# Nanobody variants against a Proteiniclasticum radical SAM protein

Target, a radical SAM protein from Proteiniclasticum (possibly one domain of it): MPKYKKIYMEITSACNLSCSFCPEIKRPKSFLSVEEFERRLQEIRPYTDYIYLHVKGEPLLHPALEKLLDLCMENKIQVNLTTNGTLLSKHQEMLLRKPALRQVNFSLHSLDGNEEERDKGSYMRTILDFAKEASQKGRPIVSLRFWNIDPSDLLSLDARKNRALLEMIEEEFHLDHPILEKVQPGRGLKLAEGIYINQDHEF

Starting nanobody, numbered sequentially along the chain: QVQLQESGGGLVQAGGSLRLSCAVSGIIFSKLSMYWYRQAPGKQRELVAIILYTGSIEYADSAKGRFTISRDNTKNTVYLQMDNLKPEDTAVYYCNAQRKFLEYWGQGTQVTVSS

Computed backbone of the complex, before any changes:
């Protein structure tokens, strides 16, 4: 049986951010129960080795996330986790211990209208520390995702905000060139073993 | 302590030229992205020109073709050459520096263009 389909299993519709690019969620906020999650894992196991835990909600809000990751390990399913990263400090040690966690994607553009500038530095430090520890352990893979990395648009407020984040990454990994000179649409840029930067497109 | 010191402002007749300078101390200048802003009385501060740490340059529409931004990393100084000045260019001009999430402002220099 082929096992290469992408399968998304949204574990929550709740989110702790109100991003300008994200539609307002009008349905009730809910969390998928551990029992229903396990039942769905057993149903999808023949079709894939991986799942994605995110559609629109923030998966780090799930109160039983650790148990869900343990169930993934028990069912031999690897997890790709996409998160805004704002709750990472509360979860980072747990996430680094979970063998089922294959990849973590940080959606860094989610902070455009939600955060003060000094908090962005602390936020980025937490994510970069996580990425380096994950690299040293060999798991999970870390992808840093930015929206609209456009070298031809220097004047916008978004470009100024992205430059701050990109400069911090360039320094952290001792890059010999600006990221903007190397980034390609649709391609990841390797920053270190197991650490990548990717350009997100608008959805 | 990071200091940005603007100079070169003054009174000039319409059609004239001025060169603004912003000397930077207390930080590695070559790592800074440098900005010129201006604020006319009763108006909001507006971006005029950018020169990034990468060397990339961009101008606001109001400055294109008349203003030139440049930098001299050996003198830790950014410049704004302003040509063909108009009365509507009258404002306080501010130097601004960015390094990652940090931002620094100069105190400003007055430019007054008389008709």
């Amino acid at each position: 049986m082929p096992k290469y389909k992408k399968i998304y299993m949204e574990i929550t519709s709740a989110c702790n951010l109100s991003c300008s690019f994200c539609p307002e969620i009008k349905r009730p906020k809910s969390f998928l129960s551990v029992e229903e999650f396990e039942r769905r894992l057993q149903e999808i196991r023949p079709y894939t080795d991986y799942i994605y835990l995110h559609v629109k909600g923030e998966p780090l809000l799930h109160p039983a996330l650790e148990k869900l990751l343990d169930l993934c390990m028990e069912n031999k399913i690897q997890v790709n986790l996409t998160t805004n990263g704002t709750l990472l400090s509360k979860h980072q040690e747990m996430l680094l211990r979970k063998p089922a966690l294959r990849q973590v994607n940080f959606s860094l553009h989610s902070l455009d209208g939600n955060e003060e500038e000094r908090d962005k530095g602390s936020y980025m430090r937490t994510i970069l520390d996580f990425a380096k520890e994950a690299s040293q352990k060999g798991r999970p893979i870390v992808s840093l995702r930015f929206w609209n990395i456009d070298p031809s648009d220097l004047l916008s407020l978004d470009a100024r905000k992205n430059r701050a984040l990109l400069e911090m990454i360039e320094e952290e990994f001792h890059l010999d060139h600006p990221i903007l000179e190397k980034v390609q649409p649709g391609r990841g840029l390797k920053l270190a073993e197991g650490i990548y930067i990717n350009q997100d497109h608008e959805f | 302590q990071v200091q940005l010191q603007e100079s070169g402002g003054g009174l000039v007749q319409a059609g004239g030229s001025l060169r603004l300078s912003c000397a930077v101390s207390g930080i590695i200048f070559s790592k800074l992205s440098m900005y010129w802003y201006r604020q006319a009385p009763g108006k909001q501060r507006e971006l005029v020109a950018i020169i990034l740490y990468t060397g990339s340059i961009e101008y606001a529409d109001s400055a294109k073709g008349r203003f030139t931004i440049s930098r001299d990393n050996t003198k830790n100084t950014v410049y704004l050459q302003m040509d063909n000045l108009k009365p509507e260019d009258t404002a306080v001009y501010y130097c601004n520096a960015q390094r990652k999430f940090l931002e620094y402002w100069g105190q400003g220099t007055q430019v007054t263009v008389s008709s």

All structures and binding effects here were computed, not measured.

## Lys31→Arg + Leu52→Trp + Ser56→Glu + Phe101→Asp

The binder received these four changes, and the predicted result was severely impaired binding. No reliable pose emerged. In the starting design, which remained the reference, CDR3 residue Phe101 lay against the target's Lys120, Gly121, Met124, Ala164, Leu165 and Met168. A small, charged aspartate probably suited that largely nonpolar pocket poorly, though bulky Trp52 in CDR2 could also have contributed.

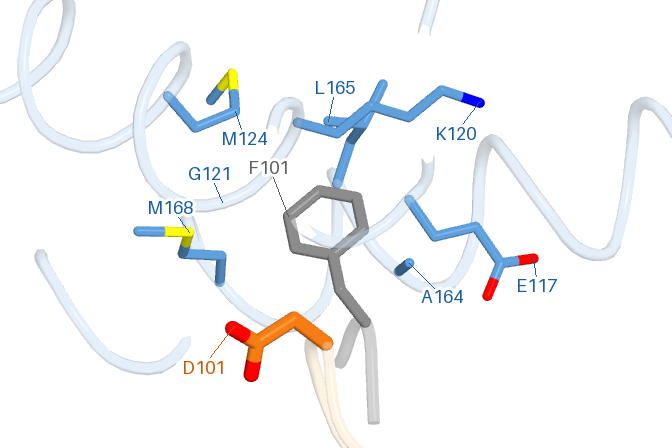
Phe101→Asp overlaid on the reference pose near target Met124, Leu165 and Met168, with the old side chain gray, the new one orange and target residues blue. Only one of the repeated predictions is pictured each time, with dashes for its possible hydrogen bonds; the text follows the consensus of the predictions, so the two can differ.

## Tyr53→Trp + Glu58→Asp + Lys100→Arg

This variant was predicted to bind the target far worse and was set aside. In the reference, Tyr53 hydrogen-bonded to target Glu170, Glu58 rested on target Leu154 and Leu155, and Lys100 formed a salt bridge with target Glu171. Tryptophan removed the hydroxyl at 53, while the other changes kept charge but altered reach. Without a dependable pose, the cause stayed open.

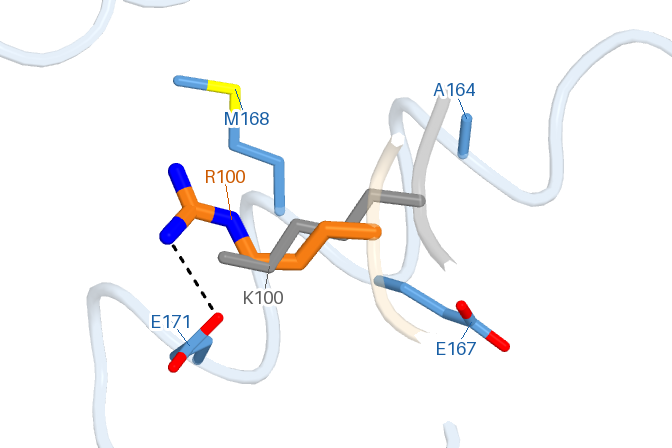
Lys100→Arg beside target Glu167, Met168 and Glu171.

## Ser33→Asn

On its own, Ser33→Asn improved the binder's predicted binding. The CDR1 serine had made no stable contact, whereas the longer asparagine hydrogen-bonded to target Glu167. Binder Arg99 lost its salt bridge to that glutamate, but the amide's new bond apparently outweighed the cost. This variant became the reference.

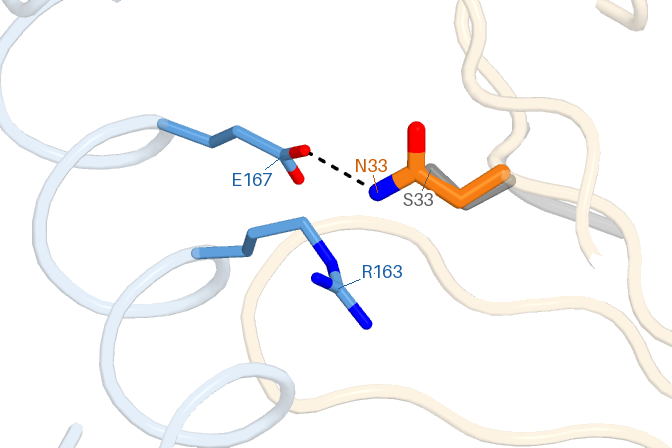
Ser33→Asn with target Arg163 and Glu167.

## Lys31→Arg + Lys100→Ala + Phe101→Tyr

In silico, these changes raised affinity for the target. Arg31 just reached target Glu171, where lysine had made no steady contact. Ala100 gave up the salt bridge and packing with Glu171 but kept the backbone hydrogen bond to target Glu167 and the packing on Glu167 and Met168. Tyr101 touched the same six pocket residues as phenylalanine.

Binder Arg99 now lay against Glu171, perhaps using room the lysine had vacated, and Tyr53 lost its packing on Glu167. No single change could be credited, and all three were carried into the new reference.

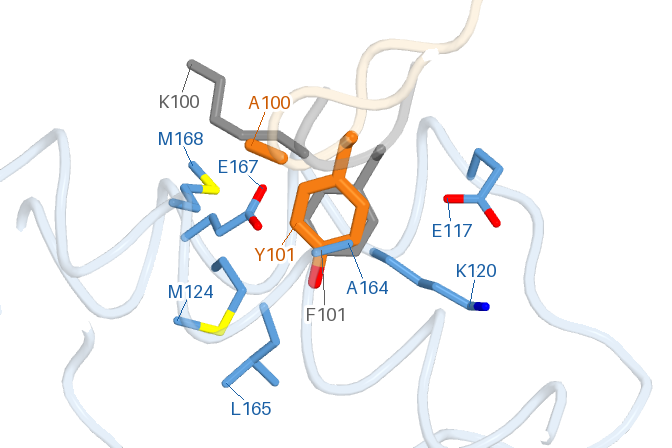
Phe101→Tyr and Lys100→Ala with target Met124, Leu165, Glu167 and Met168.

## Tyr53→Ser + Gln98→Glu + Ala100→Met + Tyr101→Phe

With these changes came a large predicted loss of binding. Ser53 was apparently too short to keep the hydrogen bond to target Glu170. Glu98 still packed on target Arg160 but brought negative charge near target Glu167. Met100 reached target Glu171 while binder Arg99 lost its packing there. Phe101 shifted toward target Glu117 and away from Gly121, Met124 and Met168. Since phenylalanine had filled this pocket earlier, the shift probably reflected the combination. The reference was kept.

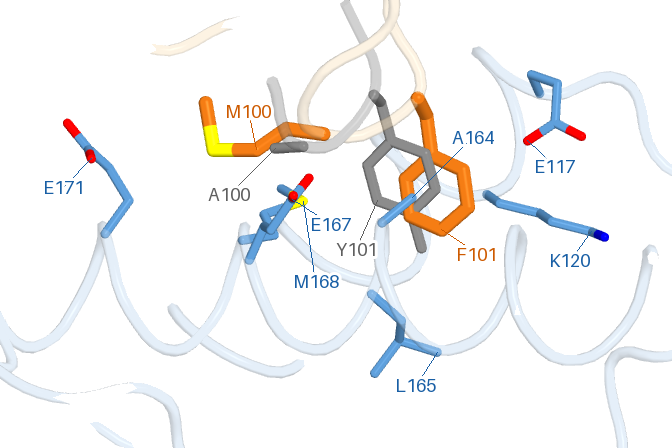
Tyr101→Phe and Ala100→Met with target Glu117, Leu165, Met168 and Glu171.

## Tyr53→Phe + Ala100→Val + Glu103→Asp

This variant was modelled as a much poorer binder, with no trustworthy pose, and was dropped. Phe53 lacked the hydroxyl that had bonded to target Glu170. Branched Val100 may have disturbed the backbone bond to target Glu167, and the shorter Asp103 may have fallen short of target Arg160, the salt-bridge partner of Glu103. These possibilities could not be separated.

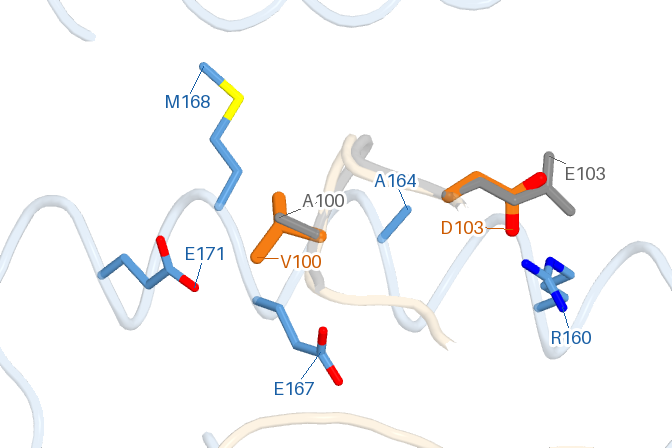
Ala100→Val and Glu103→Asp overlaid on the reference pose near target Arg160, Glu167 and Met168.

## Gln98→Asp

Gln98→Asp left the binder's predicted binding about the same. The CDR3 glutamine had packed on target Arg160. Aspartate formed a salt bridge with that arginine but also sat close to the like-charged target Glu167, so attraction and repulsion plausibly cancelled. The reference retained Gln98.

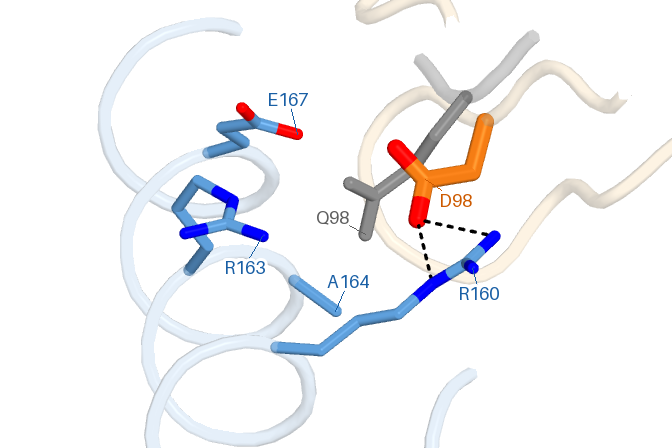
Gln98→Asp among target Arg160, Arg163 and Glu167.

## Leu52→Asn + Ser56→Thr + Glu103→Asn

By calculation, this set sharply lowered affinity. Leu52 had packed on target Leu154 and Arg163, but asparagine only grazed Leu154. Thr56 gained packing on Leu154, and binder Tyr53 on target Glu167 and Pro178.

Neutral Asn103 lost the salt bridge to target Arg160. The hydrogen bonds from binder Tyr37 and Asn96 to that arginine also disappeared, as did the packing from Gln98. This suggested that Glu103 helped hold Arg160 in place for several partners, although the change was not tested alone. The reference stood.

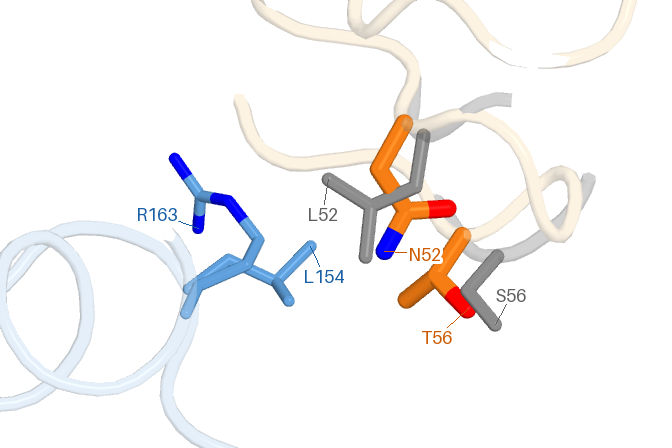
Leu52→Asn and Ser56→Thr with target Leu154 and Arg163.

## Tyr35→Glu + Ser56→Ile + Tyr59→Gln + Ala100→Tyr

The binder took these four changes, and a steep decline in predicted binding followed. No credible pose was found, and the reference stayed. Tyr35 in CDR1 had packed on target Arg160 and hydrogen-bonded to Arg163. Glutamate offered a complementary charge but no ring to lie against an arginine. Tyr100 may also have crowded the target helix at Glu167 and Met168. Binder positions 56 and 59 had made only marginal contacts.

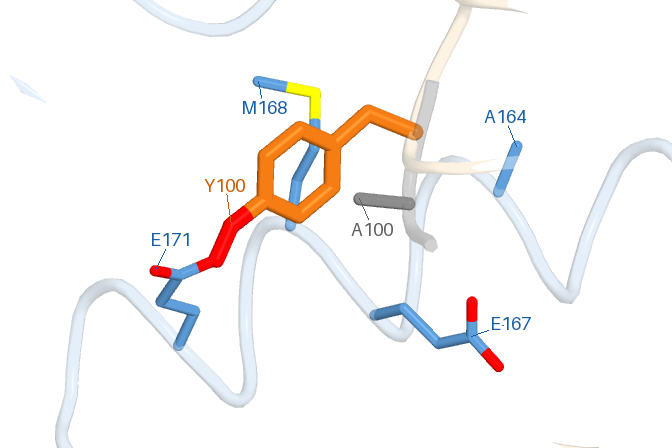
Ala100→Tyr beside target Glu167, Met168 and Glu171.

## Asn33→Asp + Tyr35→Trp + Tyr101→Met

This variant was expected to bind far more weakly and was not kept. No pose was convincing, so the reasons were inferred from the reference. Asp33 replaced a hydrogen-bond donor with a negative charge facing target Glu167. Trp35 added bulk and removed the hydroxyl beside target Arg163, and Met101 put a flexible chain where a flat ring had filled the pocket.

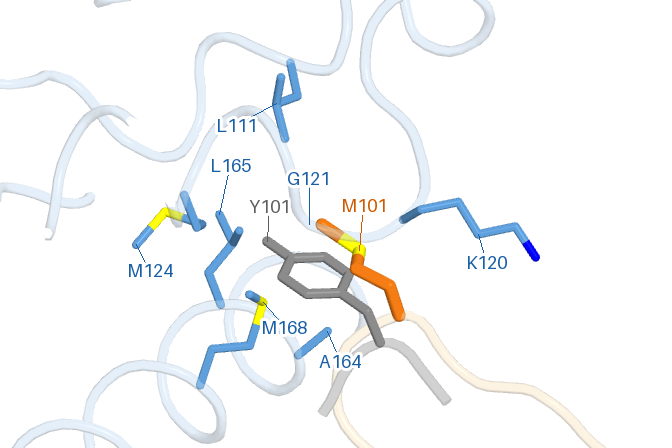
Tyr101→Met with target Lys120, Met124, Leu165 and Met168.

## Tyr35→Trp + Ile50→Val + Tyr53→Phe + Tyr101→Arg

These changes made the binder much weaker in the prediction, again without a reliable pose. They removed the hydroxyls that had bonded to target Arg163 and Glu170 and shortened the side chain resting on target Leu154 and Leu155. Arg101 also brought positive charge to a mostly hydrophobic pocket bordered by target Lys120. Any of these could have mattered, and the reference was unchanged.

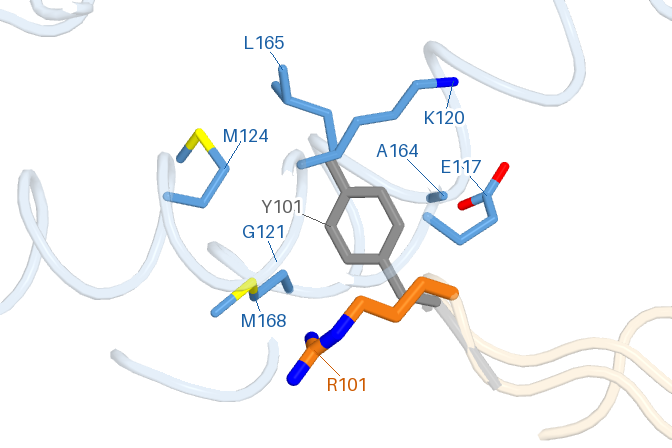
Tyr101→Arg overlaid on the reference pose near target Lys120, Met124 and Met168.

## Leu52→Thr + Glu58→Ala + Tyr59→Val + Gln98→Asp

In silico, this combination increased affinity. Ala58 kept the packing on target Leu154 and Leu155 while removing a charge from that nonpolar patch, a plausible benefit. Thr52 touched target Leu154 and Arg163 more lightly than leucine had, Val59 brushed Leu155 as tyrosine had, and binder Ile50 lost its packing on Leu155.

Asp98 again paired with target Arg160 close to Glu167. Because it had made little difference alone, the gain probably involved the CDR2 changes, though the contacts did not clearly explain it. All four entered the new reference.

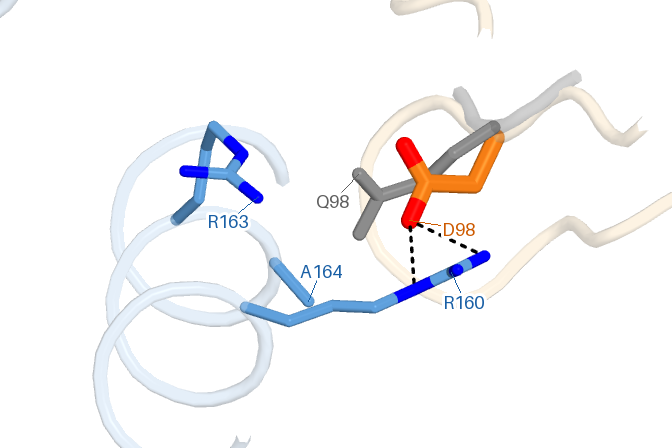
Gln98→Asp with target Arg160, Arg163 and Ala164.

## Arg31→Lys + Asn33→His + Val59→Tyr + Tyr101→Phe

These changes were made together, and predicted binding was impaired. Arg31 had formed a salt bridge with target Glu171 in the current reference, whereas lysine found no steady partner. His33 kept the hydrogen bond to target Glu167 and added packing on it and Arg163. Tyr59 remained marginal, and Phe101 lost contact with target Met124.

Binder Tyr53 also lost its bond to target Glu170, and Thr54 its packing on Pro178. The losses seemingly outweighed both the histidine's extra contacts and the relief of Asp98's repulsion with Glu167. The reference was retained.

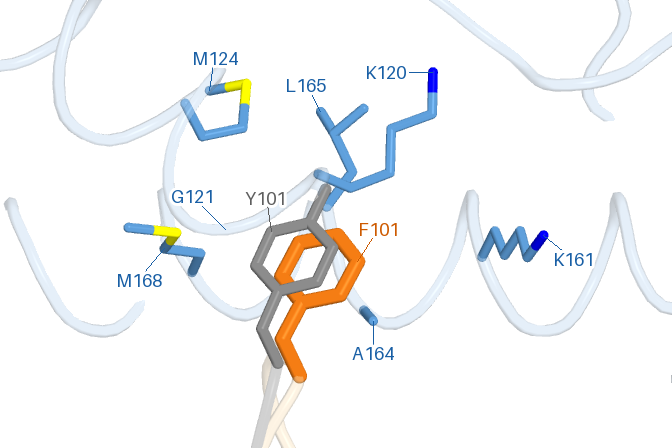
Tyr101→Phe with target Met124, Ala164, Leu165 and Met168.

## Arg31→Tyr + Asn33→Ser + Tyr35→Leu + Tyr53→His

This variant was computed to bind far worse and was set aside. Tyr31 traded the salt bridge with target Glu171 for a hydrogen bond and packing. Ser33 lost the bond to target Glu167, and Leu35 only skimmed target Arg160 and Arg163. His53 bonded to Glu167 instead of Glu170.

Binder Asp98 gained a salt bridge with Arg163, but Thr54 left target Pro178, and Arg99 lost its salt bridge to Glu170 and packing on Glu171. The hold on the acidic stretch of helix appeared to have loosened.

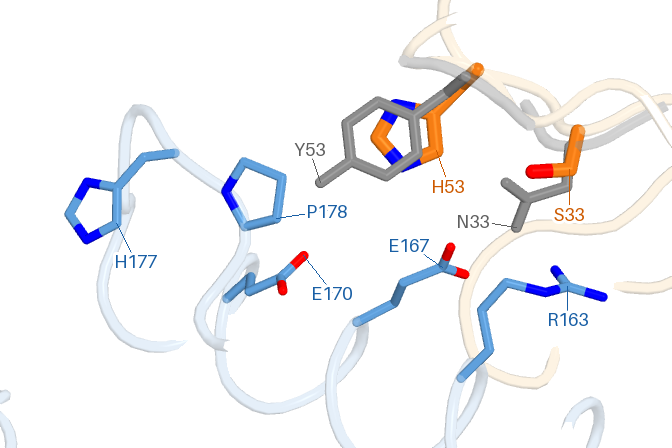
Tyr53→His and Asn33→Ser with target Arg163, Glu167 and Glu170.

## Tyr35→Glu + Tyr53→Arg + Ile57→Met + Ala58→Phe

This set greatly weakened the binder's predicted binding and gave no dependable pose. Glu35 and Arg53 were opposite in charge to the tyrosines' partners, target Arg163 and Glu170, which suggested that matching charge alone was insufficient. Phe58 may also have crowded target Leu154 and Leu155, while binder Ile57 had scarcely touched Leu154. The reference was kept.

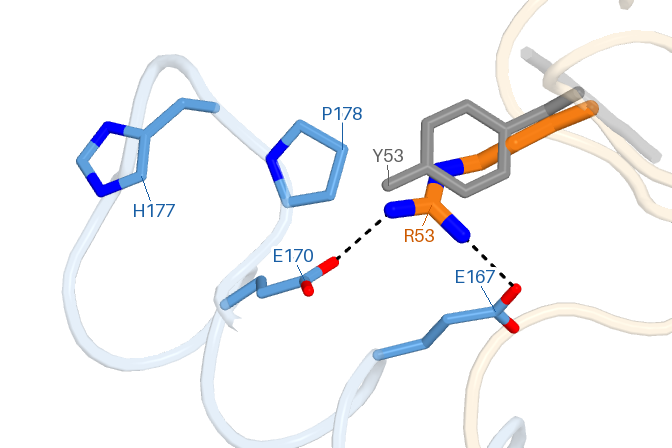
Tyr53→Arg near target Glu167, Glu170 and Pro178.

## The overall best design

The best design carried Lys31→Arg + Ser33→Asn + Leu52→Thr + Glu58→Ala + Tyr59→Val + Gln98→Asp + Lys100→Ala + Phe101→Tyr. It was predicted to bind far better than the start, with a confidently modelled interface.

Final sequence: QVQLQESGGGLVQAGGSLRLSCAVSGIIFSRLNMYWYRQAPGKQRELVAIITYTGSIAVADSAKGRFTISRDNTKNTVYLQMDNLKPEDTAVYYCNADRAYLEYWGQGTQVTVSS

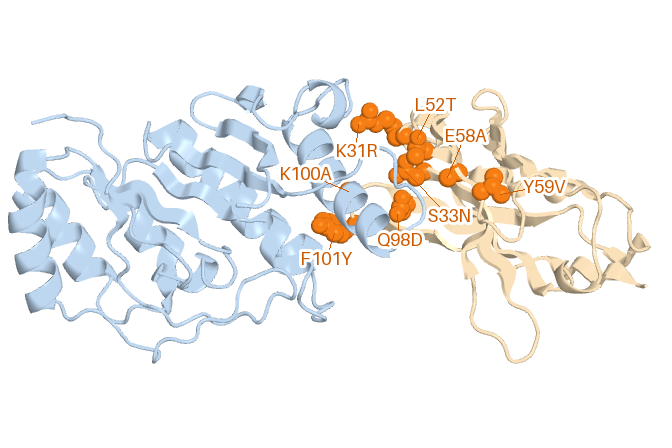
The whole final complex, with the target pale blue, the binder pale orange and side chains that differ from the start as orange spheres.

## What the predictions favored

At the target's acidic Glu167, Glu170 and Glu171, the predictions favored hydrogen-bond donors and positive charges on the binder: Asn33, Tyr53, Arg31 and Arg99. Asn33 was the only improvement shown in isolation. Position 100 bonded through its backbone, so alanine sufficed.

Target Arg160 was best surrounded by the binder's Tyr35 ring, hydrogen bonds from Tyr37 and Asn96, and the Glu103 carboxylate. Position 98 accepted glutamine or aspartate. The pocket around target Met124, Leu165 and Met168 favored an aromatic ring at binder position 101, tyrosine in the best design. Target Leu154 and Leu155 suited the nonpolar Leu47, Ile50 and Ala58, while target Pro178 was met by Thr54.

The predictions argued against replacing binder Tyr35, Tyr53 or Glu103, putting a nonaromatic residue at 101, or placing an acid at 33. Every such variant fared far worse, though each carried other changes too.